# Side-chain substitutions in a minibinder against GrpE

The target was protein GrpE from Gammaproteobacteria.

Target sequence: MSKDAQQEPQESVDGEENVENILTDEDIADLKEQLSDAQSKVAEYWDQIIRANAEMENIKRRATRDVESARKYSVESFANDILPALDSLEQGAQAITEDTAASAMKEGMELTISMLIKALEKQGMVQIDPKGEKFDPEYHEAMTMIASEEIPGDHVIDVFQKGYQLNGRVIRPARVVVSNGNQEMPSIDTKA

Starting minibinder: NAIKRYFKALVEILEKLKKFKAKLDDDDDDDDDEEDKEILEELIDNFKDSIKKVLKLLKKEKKS

Predicted starting complex, target first:
Amino acid sequence: MSKDAQQEPQESVDGEENVENILTDEDIADLKEQLSDAQSKVAEYWDQIIRANAEMENIKRRATRDVESARKYSVESFANDILPALDSLEQGAQAITEDTAASAMKEGMELTISMLIKALEKQGMVQIDPKGEKFDPEYHEAMTMIASEEIPGDHVIDVFQKGYQLNGRVIRPARVVVSNGNQEMPSIDTKA
Amino acid sequence: NAIKRYFKALVEILEKLKKFKAKLDDDDDDDDDEEDKEILEELIDNFKDSIKKVLKLLKKEKKS
Repeated sequence: MSKDAQQEPQESVDGEENVENILTDEDIADLKEQLSDAQSKVAEYWDQIIRANAEMENIKRRATRDVESARKYSVESFANDILPALDSLEQGAQAITEDTAASAMKEGMELTISMLIKALEKQGMVQIDPKGEKFDPEYHEAMTMIASEEIPGDHVIDVFQKGYQLNGRVIRPARVVVSNGNQEMPSIDTKA
Repeated sequence: NAIKRYFKALVEILEKLKKFKAKLDDDDDDDDDEEDKEILEELIDNFKDSIKKVLKLLKKEKKS
């Protein structure tokens, strides 16, 4: 027990005797126990400080992950919101023919669309435009099937609506027309 | 008409781009998205320019 109070000469009692060895063995044992208890509390407080710092770092790490997840969700939400307008932008540009007064602007219109798609690609968005490719139900949604002599069966004839994936996950499948192959395939091997 | 459809889509996308940029600006820590903000601003400016050009064309057609 340390009494390192501010020392004022007037509060010091100068009449106390300098008595060595007045402390009993029991007094010394009590002081040793108090010192040991104080040392244990200091060690306990240091341990609490270390654990509190570790917990603070864990909270900070979790908060960082939560912010990153919220940003990725926000990008996905934005991508879903613009897809119908992006479809209309492309359809408007594609409908312009050489015979219209707007034909001189078609190149600039397609450049504007390309800039938007490129910016979205940097964010991880990939267009699914599978005309002529094999139908893949993971990426495509078949709206109808028609017979075709030019396009093999189970291949995409036309794309009604382009699809999109974001960071490897399909956010909208491409809506397509699929070939049923040659119509002359009869369904004959049916037994009565 | 094709031009009108394109114009309406330009305006709608511009509005959505501005909204998304406002969300990025509200996340006020200077973090690793500064490049994304620059790309988004350039895209917004390009869409504004495209809207002006198409609007001129639409007004010219209306006068004829």

All structures and binding outcomes described here were computed rather than measured.

## Polar edges and the face of helix 2

The first variant combined E12L and E35R. In the starting design, which served as the reference, binder E12 lay against target A85, and E35 formed a salt bridge with target K122. Computed binding went down. L12 only grazed target D81 and A85, R35 hardly reached K122, and the binder's N-terminus lost some contacts. Placing a positive charge beside a lysine probably contributed.

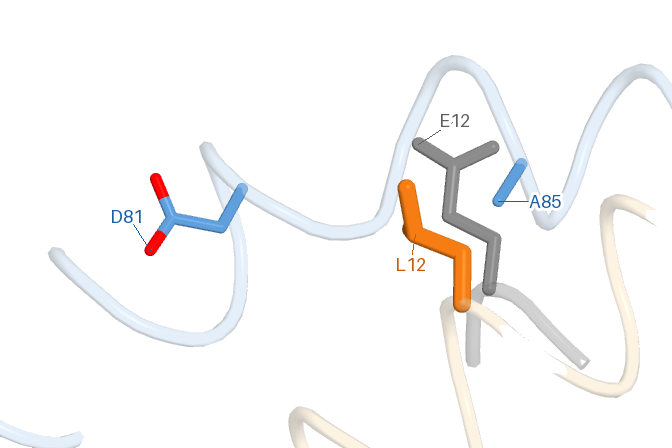
E12L near target D81 and A85, with the old side chain in gray, the new one in orange and target residues in blue. The close-ups each come from a single predicted structure, whose polar contacts are dashed; only those that persist from model to model count as bonds in the text.

The next variant carried I3V, K16N, N46Q and F47M. Binder I3 had touched target I96, A102 and M109, and K16 had met D81 and I82. N46 had hydrogen-bonded to target T112 beside M115, while F47 covered L89, T112 and L116. Predicted affinity was far lower. No reliable binding mode emerged, so the loss could not be traced to one substitution.

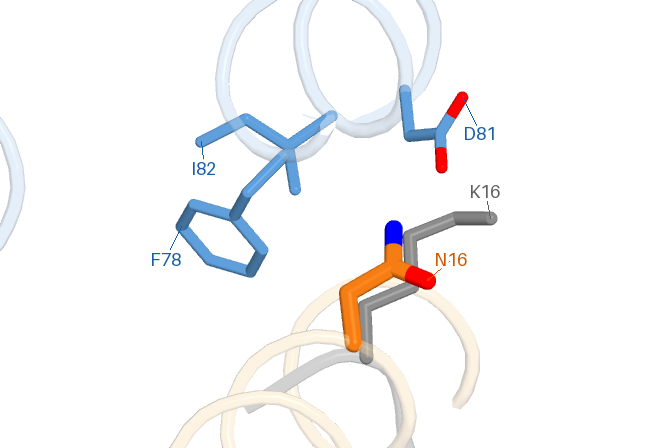
K16N with target F78, D81 and I82, the variant being superimposed on the reference pose.

F47H and S50D altered the phenylalanine lying on target L89, T112 and L116 and the serine hydrogen-bonded to T112. The calculation strongly disfavored the pair and could not place the binder with confidence. A more polar ring and a carboxylate may both have suited this largely nonpolar surface poorly.

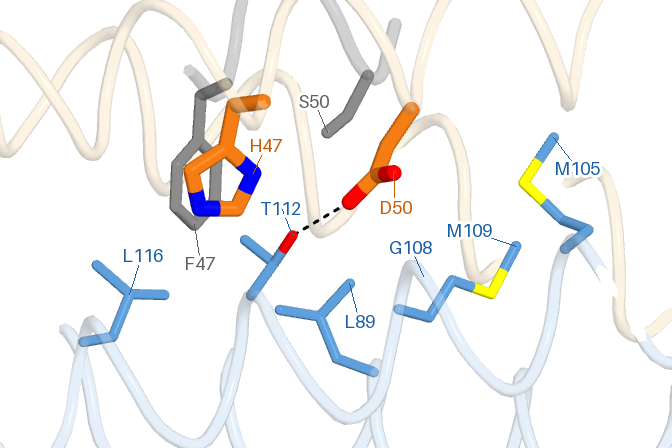
F47H and S50D with target L89, M105, G108, M109, T112 and L116.

## Position 20 and the flanking contacts

F20E and L57V changed opposite ends of the interface, where binder F20 had rested on target S74, V75 and F78, and L57 on A102 and M105. The combination was predicted to be deleterious. E20 hydrogen-bonded to S74 and retained F78 but lost V75. V57 reached only M105, now also touched by binder V54, and I3 lost target I96 and M109. Reduced nonpolar contact at both ends was a plausible cause.

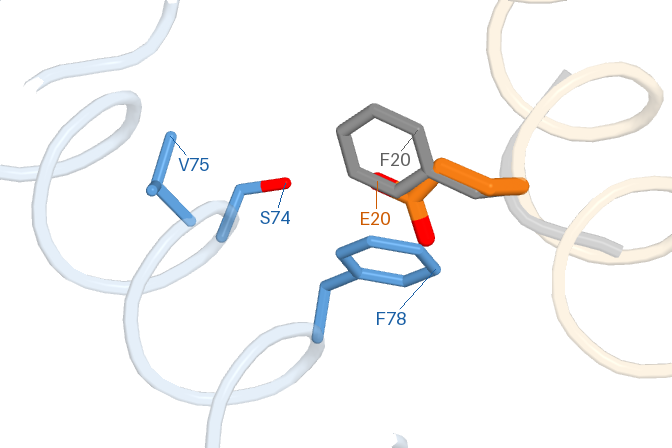
F20E with target S74, V75 and F78.

E12F was paired with L43I, replacing the binder's contacts with target A85 and with M115 and L116, respectively. Computed binding fell sharply, and no dependable pose remained. Isoleucine branches closer to the backbone than leucine and may have fitted badly, although the new phenylalanine could equally have been responsible.

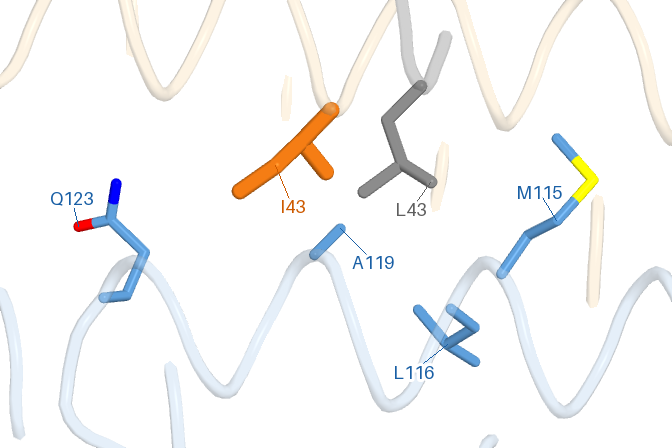
L43I with target M115, L116, A119 and Q123.

In the variant with F20G and E61R, the original residues had covered target S74, V75 and F78 and brushed A101, respectively. Predicted affinity was much lower, with the binder's position left uncertain. Glycine offers no side chain and tends to destabilize helices, which made F20G the likelier cause.

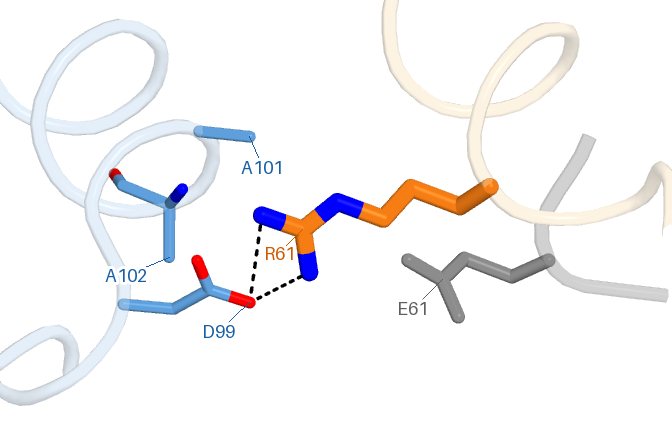
E61R with target D99, A101 and A102.

A2H, F20I, D31Y and S50L were introduced together. Binder A2 had touched target A95, F20 had occupied the patch around F78, and S50 had hydrogen-bonded to T112; loop residue D31 had no lasting partner. This set was heavily disfavored by the calculation. Without a trustworthy pose, there were no contacts to explain why.

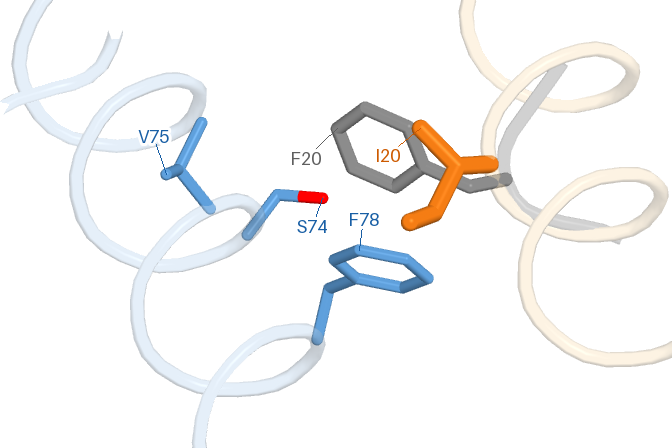
F20I with target S74, V75 and F78, the variant being overlaid on the reference pose.

## The loop and the helix ends

D32P replaced a loop residue with no persistent target contact, and the accompanying S50Q replaced the serine hydrogen-bonded to target T112. Computed binding went up, and this variant became the reference. Q50 lay against T112 without the hydrogen bond, P32 stayed clear of the target, and binder Y6 lost target I113. Glutamine's good helix propensity or a loop stiffened by proline might have helped, but the contacts alone did not account for the gain.

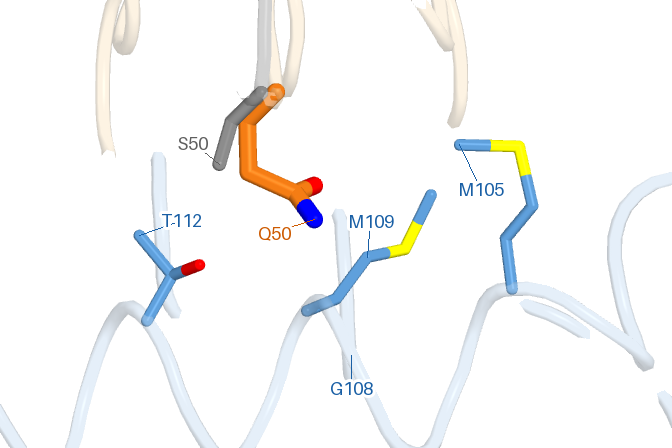
S50Q with target M105, G108, M109 and T112.

F20L and L43A shrank the side chains facing target S74, V75 and F78 and target M115 and L116. Together they were predicted to be strongly deleterious. L20 kept V75 and F78, whereas A43 scarcely reached M115 and A119 and no longer met L116. Binder I3 also lost target I96. The gap left by alanine was a likely source of the loss.

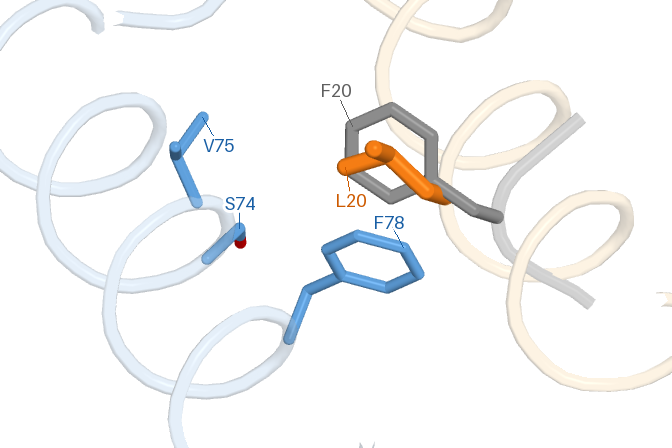
F20L with target S74, V75 and F78.

I3Y and V54Y put tyrosines where binder I3 had touched target I96 and A102 and V54 had skimmed M105. Predicted affinity dropped steeply. Both rings settled against M105, with Y3 retaining I96, while binder L57 lost A102 and M105. The added bulk appeared to crowd L57 out.

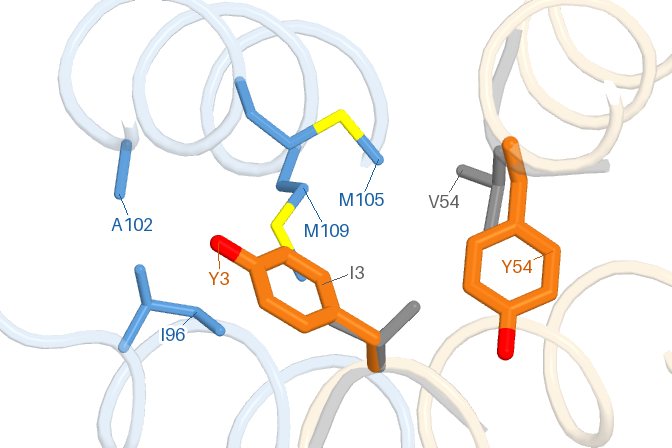
I3Y and V54Y with target I96, A102, M105 and M109.

Another variant combined A2P, R5I, F20L and D27Q in helix 1. Binder A2 had touched target A95, R5 had hydrogen-bonded to Q91, F20 had covered S74, V75 and F78, and D27 had formed a salt bridge with R71. The calculation favored this variant, which was carried forward as the reference.

P2 met target G92 as well as A95, I5 lay on S88 and G92, and L20 retained the phenylalanine's partners. Q27 touched A70 and hydrogen-bonded to S74 and the backbone of R71, while binder L24 gained contact with R71. Closer fit at both ends of the helix probably helped, as glycine leaves room for a nonpolar neighbor, though no substitution could be credited alone. Leucine was evidently tolerated at position 20, which pointed further to L43A in the earlier pair.

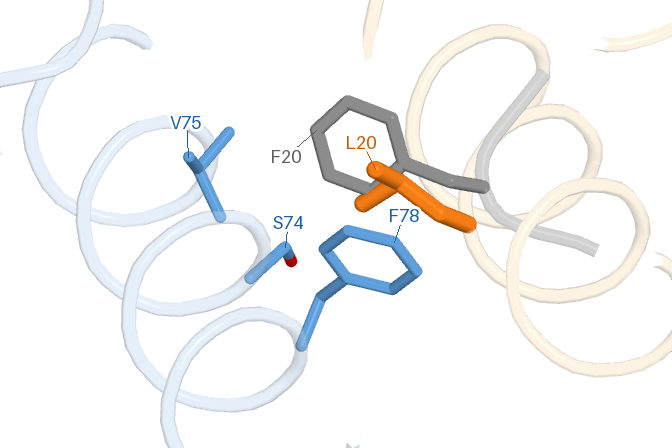
F20L alongside target S74, V75 and F78.

## The binding face of helix 1

A9S, L24A, E42D and N46Q were then applied. Binder A9 had sat against target S88 and L89, L24 against R71, E42 marginally against M115, and N46 against M115 with a hydrogen bond to T112. Computed binding went down substantially. S9 added a hydrogen bond to the backbone of A85, and D42 and Q46 preserved the earlier contacts. However, A24 lost R71, binder L20 lost S74 and V75, and Y6 lost G92, suggesting that helix 1 had loosened.

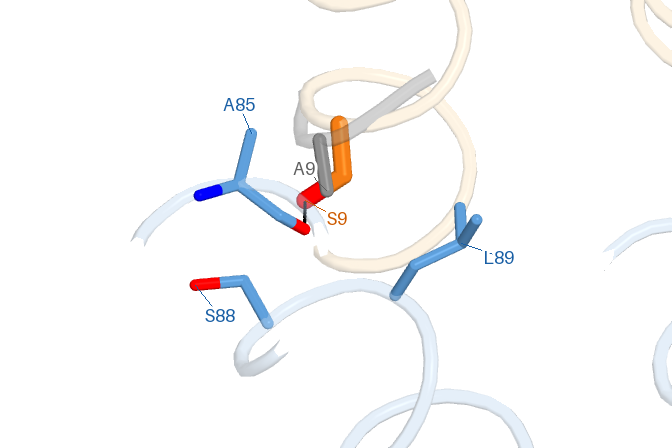
A9S with target A85, S88 and L89.

Y6D, E12D, L24F and F47L formed the next set. Binder Y6 had nestled among target L89, G92, A93 and M109; E12 had touched A85, L24 had touched R71, and F47 had covered L89, T112 and L116. Predicted affinity was far lower. The binder adopted a different pose, with D6 off the target, D12 salt-bridged to R172, F24 on M105 and K106, and L47 on L86. Removing both aromatics from around L89 may have dislodged it.

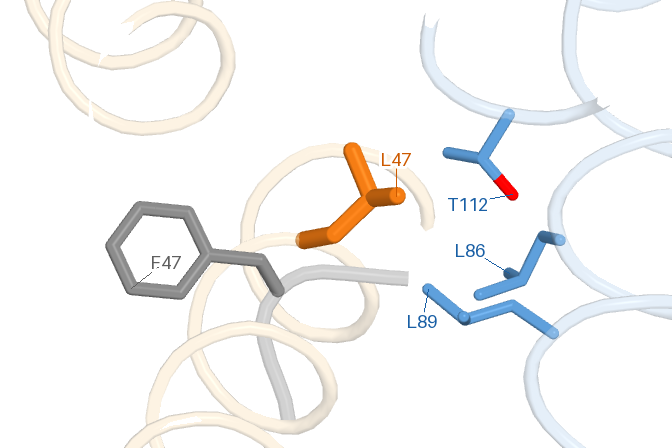
F47L with target L86, L89 and T112, the reference binder being laid onto the new pose.

Y6W came with L17I, N46V and L57E. Besides the tyrosine's site around target L89, these affected the contacts of binder L17 with F78, N46 with T112 and M115, and L57 with A102 and M105. The substitutions were predicted to be highly deleterious. The pose shifted: W6 just reached F78, I17 moved to L89, M109 and I113, and V46, E57, P2 and I5 lost contacts. Tryptophan may have fitted poorly, but the lost hydrogen bond and the charge at position 57 were also candidates.

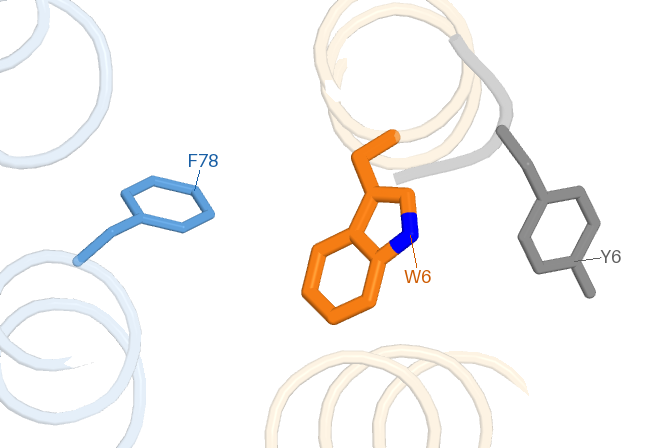
Y6W with target F78, the reference binder being superimposed on the new pose.

Y6F removed the hydroxyl from the ring lying among target L89, G92, A93 and M109, while D33T changed a loop residue without a stable partner. Computed binding fell markedly. The binder docked differently, with F6 on target F78 and T33 still unengaged. Since Y6 had hydrogen-bonded to the backbone of M109 in the starting design, its hydroxyl may have helped set the orientation. That bond was not evident in the reference, however, and D33T could not be excluded.

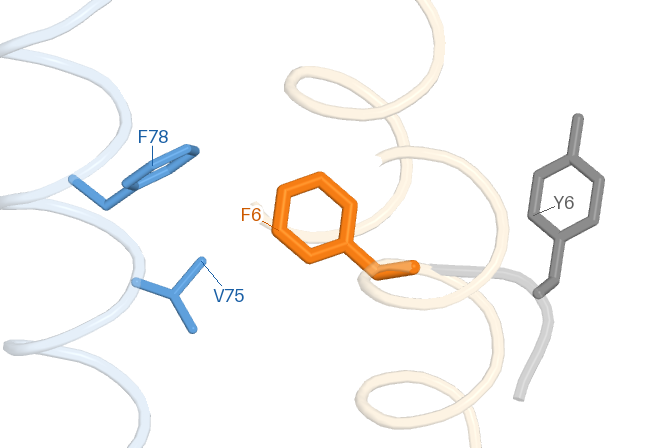
Y6F with target V75 and F78, the reference binder being overlaid on the new pose.

I13V, L20M, E35I and L57Y were tested together. Binder I13 had touched target A85 and L116, L20 had covered S74, V75 and F78, E35 had lain against K122, and L57 against A102 and M105. Predicted affinity was lower. V13 met I82, A85 and L89 but lost L116, M20 kept only F78, I35 moved to F78 and Q123, and Y57 touched A101 and M105. New salt bridges joined binder K16 to target D81 and binder D31 to R71, but apparently did not offset the lost packing, including that of Y6 with G92 and A93.

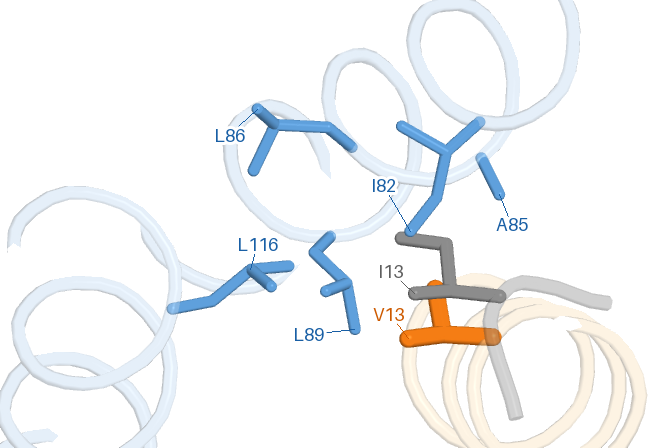
I13V with target I82, A85, L86, L89 and L116.

## What the predictions favor at this surface

The best design carried A2P, R5I, F20L, D27Q, D32P and S50Q. It had higher predicted affinity than the start and a confidently modelled interface.

Final minibinder: NPIKIYFKALVEILEKLKKLKAKLDDQDDDDPDEEDKEILEELIDNFKDQIKKVLKLLKKEKKS

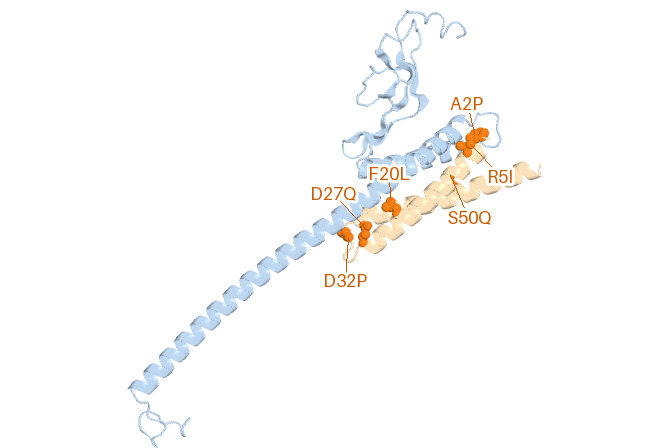
The final complex, with the target in pale blue, the binder in pale orange and the substituted side chains as orange spheres.

The predictions favored a nonpolar core on the binder: Y6 and F47 around target L89, I13 and L43 against L116, and L17 with leucine or phenylalanine at position 20 against F78. I3 and L57 covered the region around target A102, and L24 met R71. At the margins, the calculation favored the combination of P2 and I5 near target G92 with Q27 beside S74. It also favored retaining neutral polar residues at positions 46 and 50 near target T112, and acidic ones at 35 and 36 near K122.

Variants that replaced Y6, F47 or L43, put glycine or a charge at position 20, or crowded target M105 with tyrosines were all disfavored. Because substitutions were always combined, these assignments remained inferences. Overall, the predictions favored preserving the core's fit over adding hydrogen bonds or salt bridges at its expense.